The starting design was a 91-residue, three-helix minibinder that laid its second helix across a largely helical site on the target, an HTH araC/xylS-type domain-containing protein from Sphingobacteriaceae. All structures and binding effects described here were computed, with no experimental measurement behind them.

Target sequence: MEDISTYVGMTRGNLYKKLKALTAKSPVEFIRYIRLQRASQLLQQKKMYINEVAYMVGFQDVNYFRKCFKEEFGFNPTEFAKQFNN

Starting design: MSEEERKEFEEWVEAVEEEIKELENLLDNGAPIEIVDTSLDVLYFLIKNIEEKFKSEEAKEYVKYFWKKEKKLASRFLEAIKRELKEKKNQ

Predicted starting complex, target first:
Amino acid sequence: MEDISTYVGMTRGNLYKKLKALTAKSPVEFIRYIRLQRASQLLQQKKMYINEVAYMVGFQDVNYFRKCFKEEFGFNPTEFAKQFNN
Amino acid sequence: MSEEERKEFEEWVEAVEEEIKELENLLDNGAPIEIVDTSLDVLYFLIKNIEEKFKSEEAKEYVKYFWKKEKKLASRFLEAIKRELKEKKNQ
């Protein structure tokens, strides 16, 4: 009975903890973080062209996407994807 | 709310308003489902961040308004998905 409510609360609580750690950032940085996290998830799940990933997560400039991605994850998107799609 | 807190609050409110406008434009122009979905996620978490960070009665009124907008836009998204599936079936 309580397990369903507890499972939902745990999932949202974990997400809120991550977002809480980011609340000291500007709105622009916060939005960029969310988009980069979705990009990393896509790259972990399947092979995709980098420009397609950038577009799908809302970046309009793929070179800016590459720069921001490297700043966030320490690797450019191609290097990051190779760790999961070899 | 302090003057510093108010400036910060207004910055976050502006970010939400800009994302709402972008999402409306995406839906109006028939943007790919994946792009709309990402924009909905951004909007959701922006509103959540305001809700957790700002507790004044003024902030709560903005949050109520923003959740109403988010729910309408999410509903429009679902209708766009349904329409796309229906058109695919009819072809």
């Amino acid at each position: 009975m309580e397990d369903i409510s507890t499972y939902v609360g745990m999932t949202r609580g974990n997400l809120y903890k991550k977002l809480k750690a980011l609340t000291a950032k500007s709105p622009v940085e916060f939005i960029r973080y969310i988009r980069l996290q979705r990009a990393s998830q896509l790259l972990q799940q399947k092979k995709m062209y980098i420009n397609e990933v950038a577009y799908m997560v809302g970046f309009q400039d793929v070179n800016y996407f590459r720069k921001c991605f490297k700043e966030e994850f320490g690797f450019n998107p191609t290097e990051f994807a190779k760790q999961f799609n070899n | 709310m302090s003057e510093e807190e108010r400036k910060e609050f207004e910055e976050w409110v502006e970010a939400v308003e800009e994302e709402i406008k972008e999402l409306e434009n995406l839906l109006d122009n028939g943007a790919p489902i994946e792009i709309v979905d990402t924009s909905l996620d951004v909007l959701y978490f922006l509103i959540k961040n305001i809700e957790e960070k700002f507790k004044s009665e003024e902030a709560k009124e903005y949050v109520k308004y923003f959740w109403k907008k988010e729910k309408k836009l999410a509903s429009r998204f679902l209708e766009a998905i349904k329409r796309e599936l229906k058109e695919k079936k009819n072809q």

Along helix 2, the binder's V42, F45 and L46 covered a hydrophobic patch formed by the target's L15, L19, F30, I31 and I34. Earlier in that helix, D37 and D41 paired with target R38, while E34, I35 and T38 lay against the target's Y55 to V57. From helix 1, W12 rested on target S26, P27 and F30. This design was the initial baseline, the best so far against which a candidate was compared.

The first candidate, F45K, replaced the helix 2 ring that lay on target L15, L19, F30 and I34. Predicted affinity was essentially unchanged, and the baseline stayed. The lysine still reached F30 and I34, so its aliphatic stem may have partly stood in for the ring.

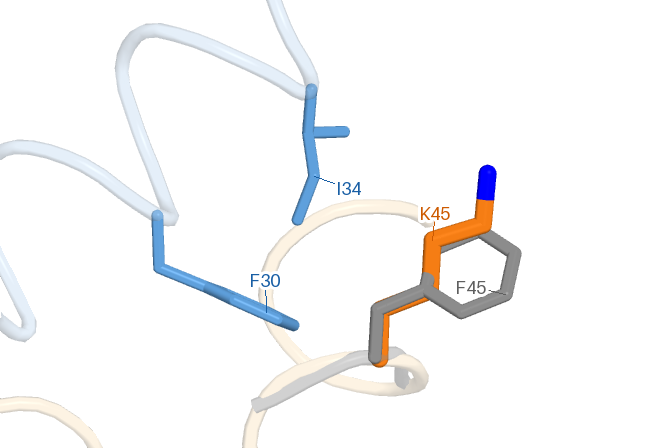
F45K beside target F30 and I34, with the old binder laid onto the new pose; in close-ups the old side chain is gray, the new one orange and the target's residues blue. Only one of the repeated predictions is pictured each time, with dashes for its possible hydrogen bonds; only those that persist from model to model count as bonds in the text.

E11R reversed a helix 1 charge that only grazed target P27. It made no real difference to predicted affinity and was not kept. The arginine was just as peripheral, although binder T38 lost its hydrogen bond to the backbone of target M56.

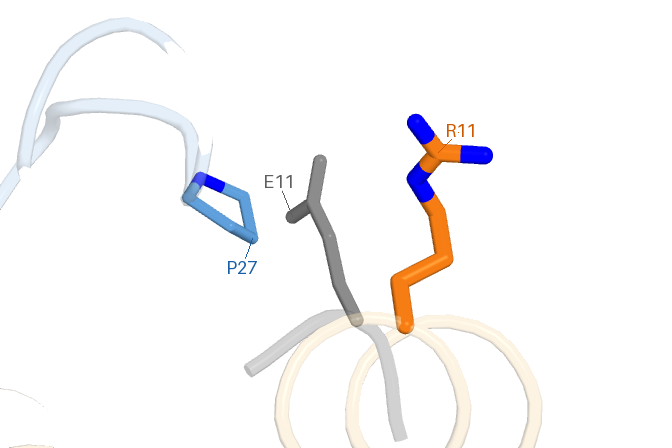
E11R with target P27.

Also in helix 1, E19K changed a glutamate in marginal contact with target R35. Predicted affinity held steady, leaving the baseline in place. The lysine brought a like charge near R35, perhaps tolerated because both flexible side chains could turn toward solvent.

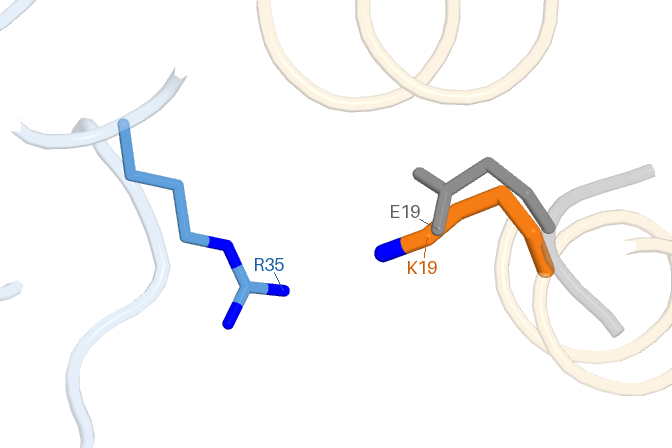
E19K with target R35.

T38W replaced the helix 2 threonine that packed against target R38 and V57 and hydrogen-bonded to the M56 backbone. Predicted affinity decreased sharply, and the candidate was dropped. No reliable binding pose emerged, suggesting that an indole was too large where the helix ran so close to the target.

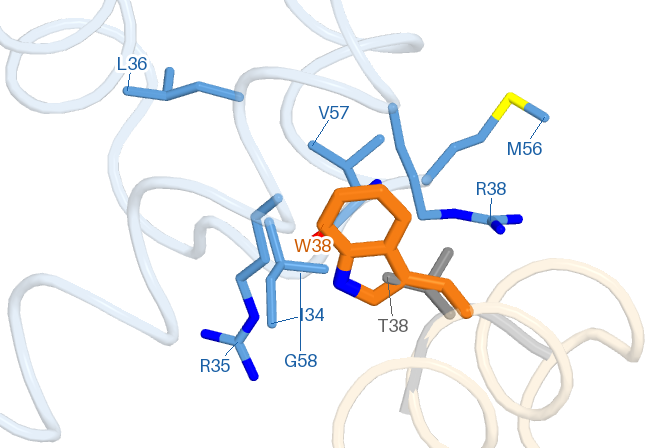
T38W laid onto the earlier design's pose, with target I34, R35, L36, R38, M56, V57 and G58.

E34Q neutralized a glutamate near the start of helix 2 that leaned on target M56. With predicted affinity about the same, the baseline stood. Glutamine made the same contact, which apparently did not depend on charge.

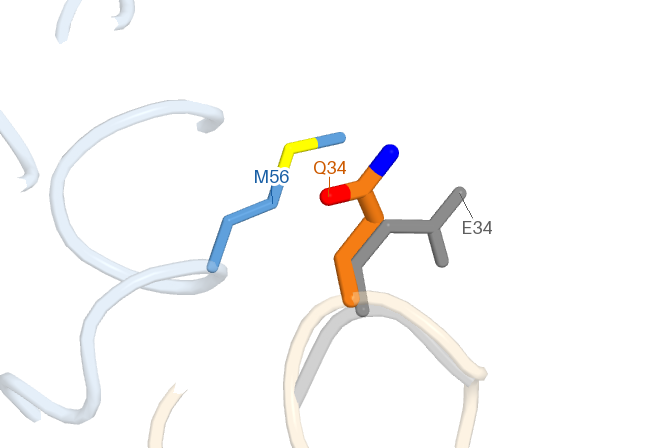
E34Q with target M56.

L46K put a lysine in place of the helix 2 leucine seated on target F30 and I31. A large decrease in predicted affinity ruled it out. The binder could no longer be placed with confidence, probably because a charge is costly to bury against those nonpolar residues.

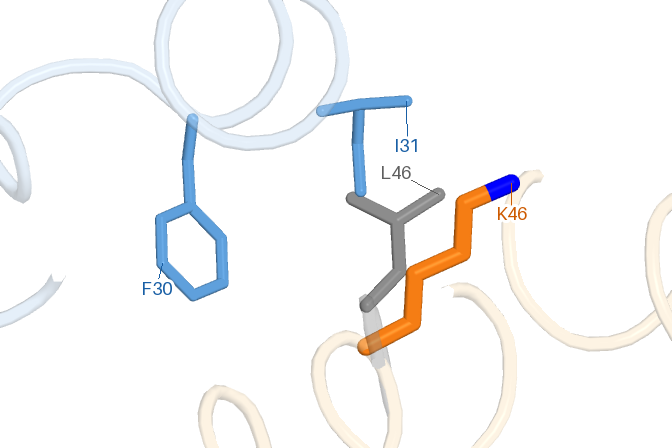
L46K with target F30 and I31.

One candidate combined two helix 2 substitutions: I35V, at a residue touching target Y55, and V42W, at one nestled against target I31 and I34. Predicted affinity decreased steeply, and neither was kept. There was no dependable pose to inspect. Crowding by the tryptophan seemed the likelier cause, but neither substitution was tested alone.

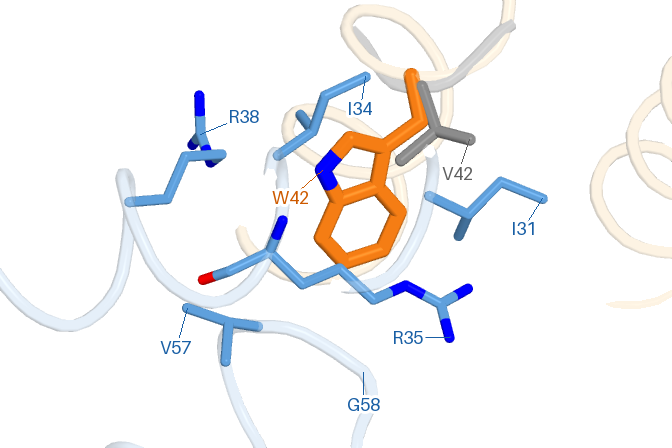
V42W laid onto the earlier design's pose, with target I31, I34, R35, R38, V57 and G58.

E34M and E52Q came together, at opposite ends of helix 2, where E34 had rested on target M56 and E52 had brushed target Y16. The pair left predicted affinity much as it was and went no further. The methionine moved to target L42 and the glutamine skimmed target T23, seemingly trading one edge contact for another.

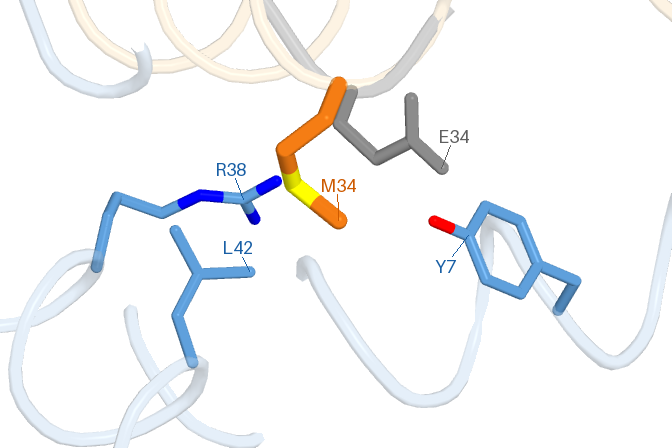
E34M with target Y7, R38 and L42, the old binder laid onto the new pose.

L46H placed an imidazole at the leucine that contacted target F30 and I31. Predicted affinity decreased heavily, so the leucine stayed. As with lysine, no trustworthy pose was found, suggesting that this spot suited nonpolar side chains and that polarity was costly even without a full charge.

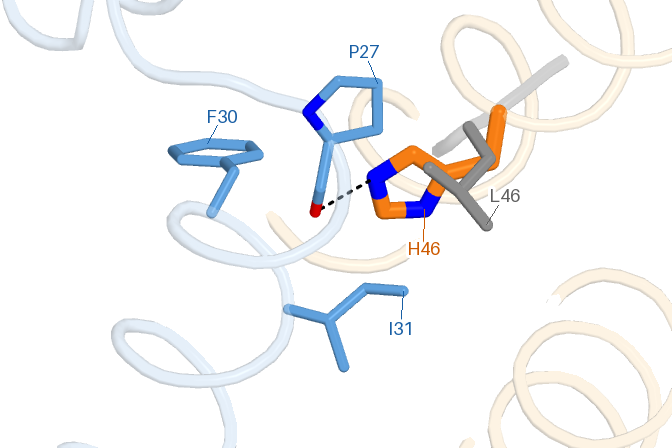
L46H with target P27, F30 and I31.

D41L exchanged a mid-helix aspartate, salt-bridged to target R38, for a hydrocarbon side chain. Predicted affinity increased greatly, and this candidate became the baseline. The leucine packed against target L15 and I34, and binder E52 gained a hydrogen bond to target Y16. Extending the hydrophobic face was probably worth more than the salt bridge, especially with binder D37 still available to R38.

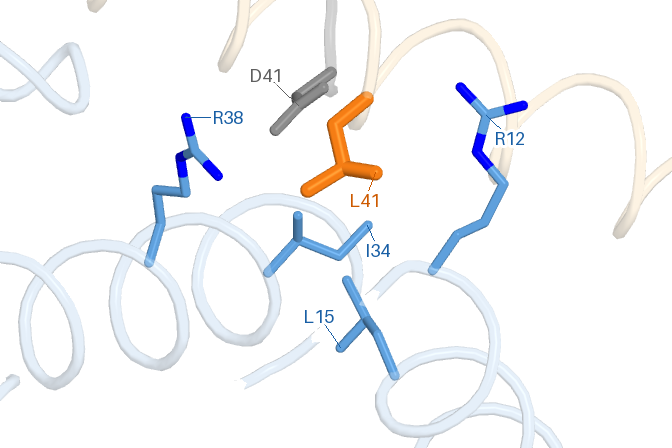
D41L with target R12, L15, I34 and R38.

Further along helix 2, N49H altered an asparagine lying against target F30. Predicted affinity increased, and the substitution was carried forward alongside D41L. Histidine kept the F30 contact, perhaps offering it a broader surface. In helix 3, I81 and K82 also gained contacts with target Y7 and I4 respectively, so a small shift of the whole binder may have contributed.

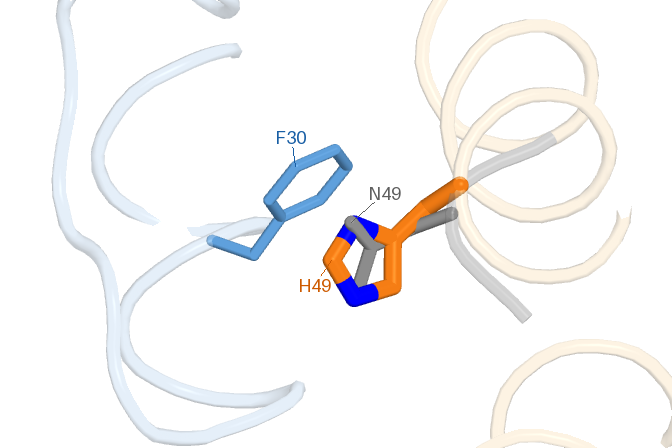
N49H with target F30.

S39D added a charge at a helix 2 serine that had no consistent partner on the target. Predicted affinity decreased, and the serine was retained. The aspartate did form a salt bridge with target R35, but binder F45 lost touch with target I34. The ion pair may not have repaid the cost of desolvating a carboxylate.

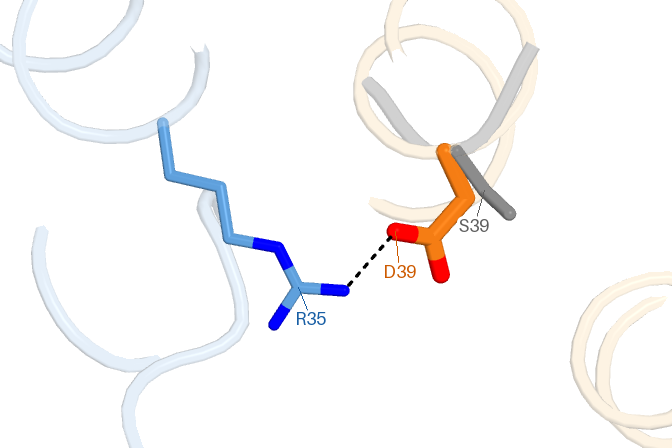
S39D with target R35.

In helix 3, E70Y replaced a glutamate salt-bridged to target R12, while E84D shortened one that just reached target Y7. Together they had no appreciable effect on predicted affinity and were set aside. The tyrosine hydrogen-bonded to R12, possibly compensating for the salt bridge. The aspartate found no lasting partner, and binder I81 slipped off Y7.

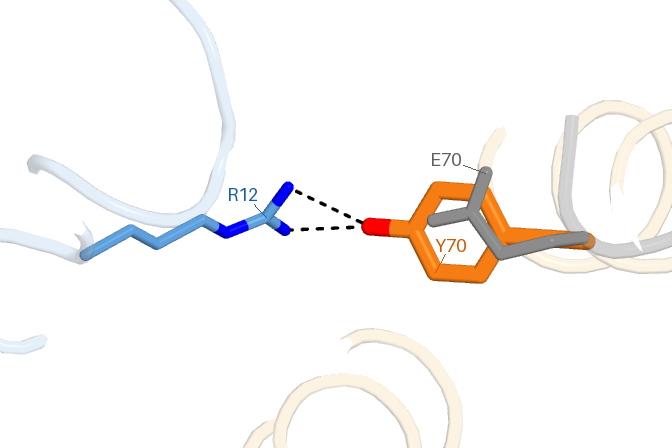
E70Y with target R12.

E34R reversed the charge of the glutamate resting on target M56. Predicted affinity stayed level, and the baseline was unchanged. Arginine also lay on M56, though binder K82 lost target I4. With glutamine and methionine tolerated too, this looked like a permissive rim position.

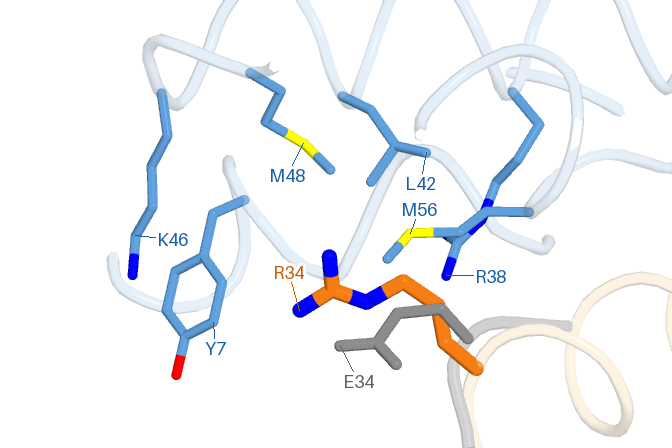
E34R with target Y7, R38, L42, K46, M48 and M56.

I33D made an acid of the helix 2 isoleucine that packed on target Y7 in this baseline. The candidate matched the baseline in predicted affinity and did not replace it. The aspartate made no stable contact and binder K82 left target I4, suggesting that both contacts were dispensable.

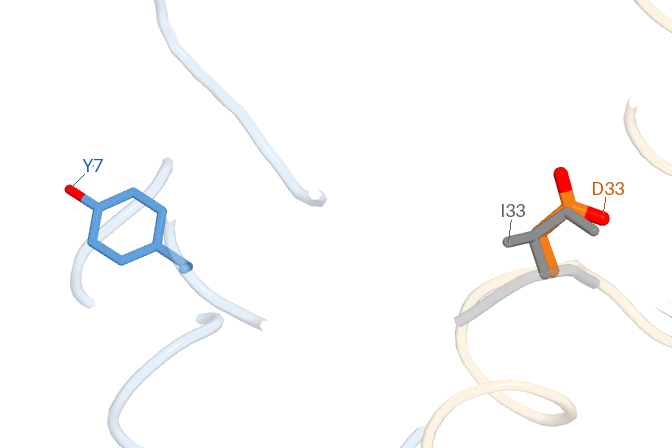
I33D with target Y7.

A15I enlarged a helix 1 alanine that by then only lightly touched target P27. There was a large decrease in predicted affinity, and alanine stayed. The isoleucine packed against P27, yet binder F45 came away from target I34. The branched side chain may have acted as a wedge, disturbing how helix 2 sat.

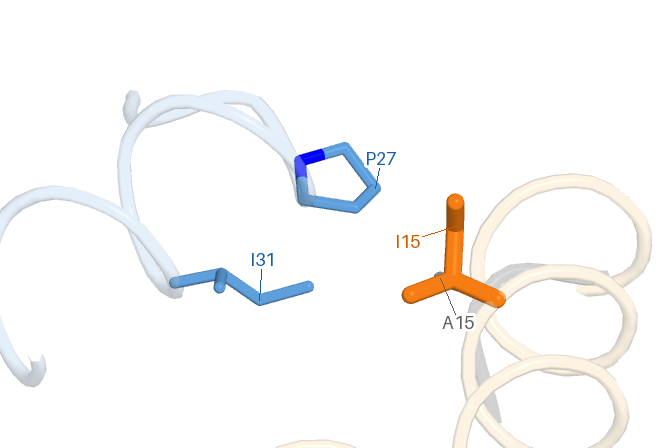
A15I with target P27 and I31.

L46K was then tried with D41L and N49H present, the leucine still seated on target F30 and I31. Predicted affinity decreased drastically, and the candidate was discarded. Again no credible pose resulted, so the gains elsewhere apparently could not offset a charge on this patch.

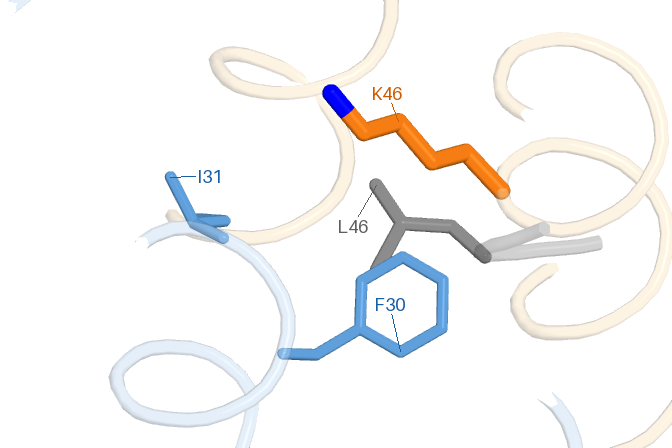
L46K with target F30 and I31.

Y44L removed the helix 2 aromatic ring that lay against target R12. Predicted affinity decreased, so tyrosine was kept. Leucine still touched R12, but binder F45 lost target I34 and K82 lost target I4. A ring can offer arginine a cation–π interaction that leucine cannot, which may explain the preference.

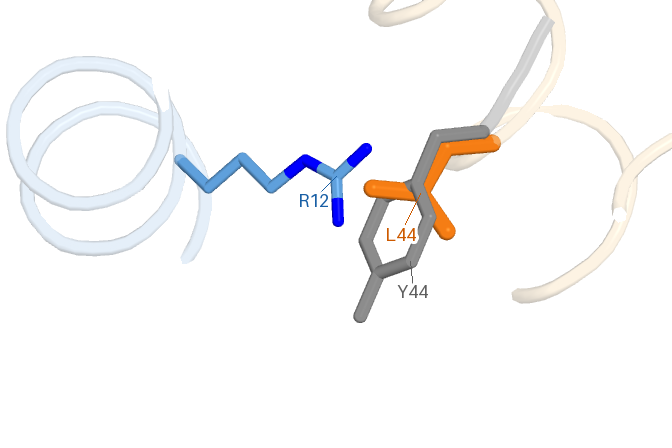
Y44L with target R12.

I35L and D37E were made together in helix 2, where I35 contacted target Y55 and M56 and D37 paired with target R38. Predicted affinity increased, making this the new baseline. The leucine retained only M56. The longer glutamate kept R38, hydrogen-bonded to target Y7 and T11, and packed on Y7. Binder P32 gained target M56 and E34 paired with target K46, while I33 left Y7 and L41 shifted from target L15 and I34 toward T11. The glutamate's reach was a plausible explanation, but the two substitutions were never separated.

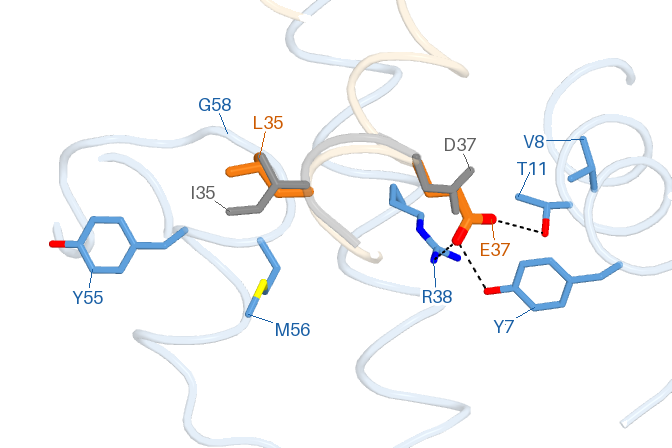
D37E and I35L with target Y7, V8, T11, R38, Y55, M56 and G58.

That candidate was the best overall. Carrying I35L, D37E, D41L and N49H, it had a confidently modelled interface and much higher predicted affinity than the starting design.

Final design: MSEEERKEFEEWVEAVEEEIKELENLLDNGAPIELVETSLLVLYFLIKHIEEKFKSEEAKEYVKYFWKKEKKLASRFLEAIKRELKEKKNQ

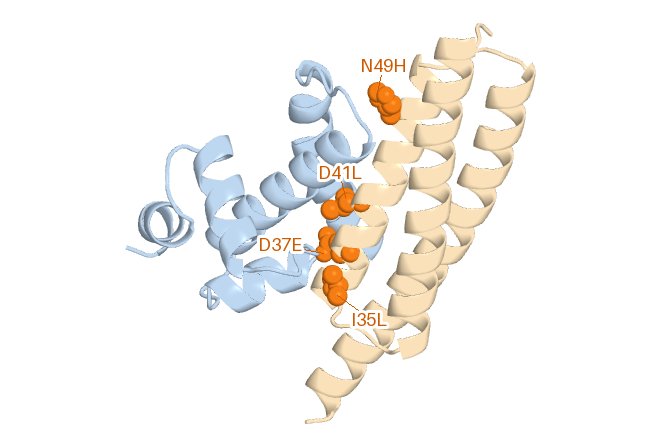
The whole final complex, with the target pale blue, the binder pale orange and side chains that differ from the start shown as orange spheres.

For this target, the predictions favored a closely seated helix with a nonpolar center: leucine at binder position 46 against target F30 and I31, and leucine over aspartate at 41, near target T11 and R12. Around it they favored histidine at 49 on target F30, tyrosine at 44 on target R12, and glutamate at 37 reaching target Y7, T11 and R38, though only tested together with leucine at 35. Binder W12 and F45 also covered the target's hydrophobic patch, but W12 was never varied and F45 tolerated lysine.

The models favored keeping binder positions 15, 38 and probably 42 small, and avoiding polar or charged side chains at 46 and aspartate at 39. Rim positions 11, 19, 33 and 34 accepted changes of charge with little predicted effect. A new salt bridge or added contact alone did not guarantee higher predicted affinity.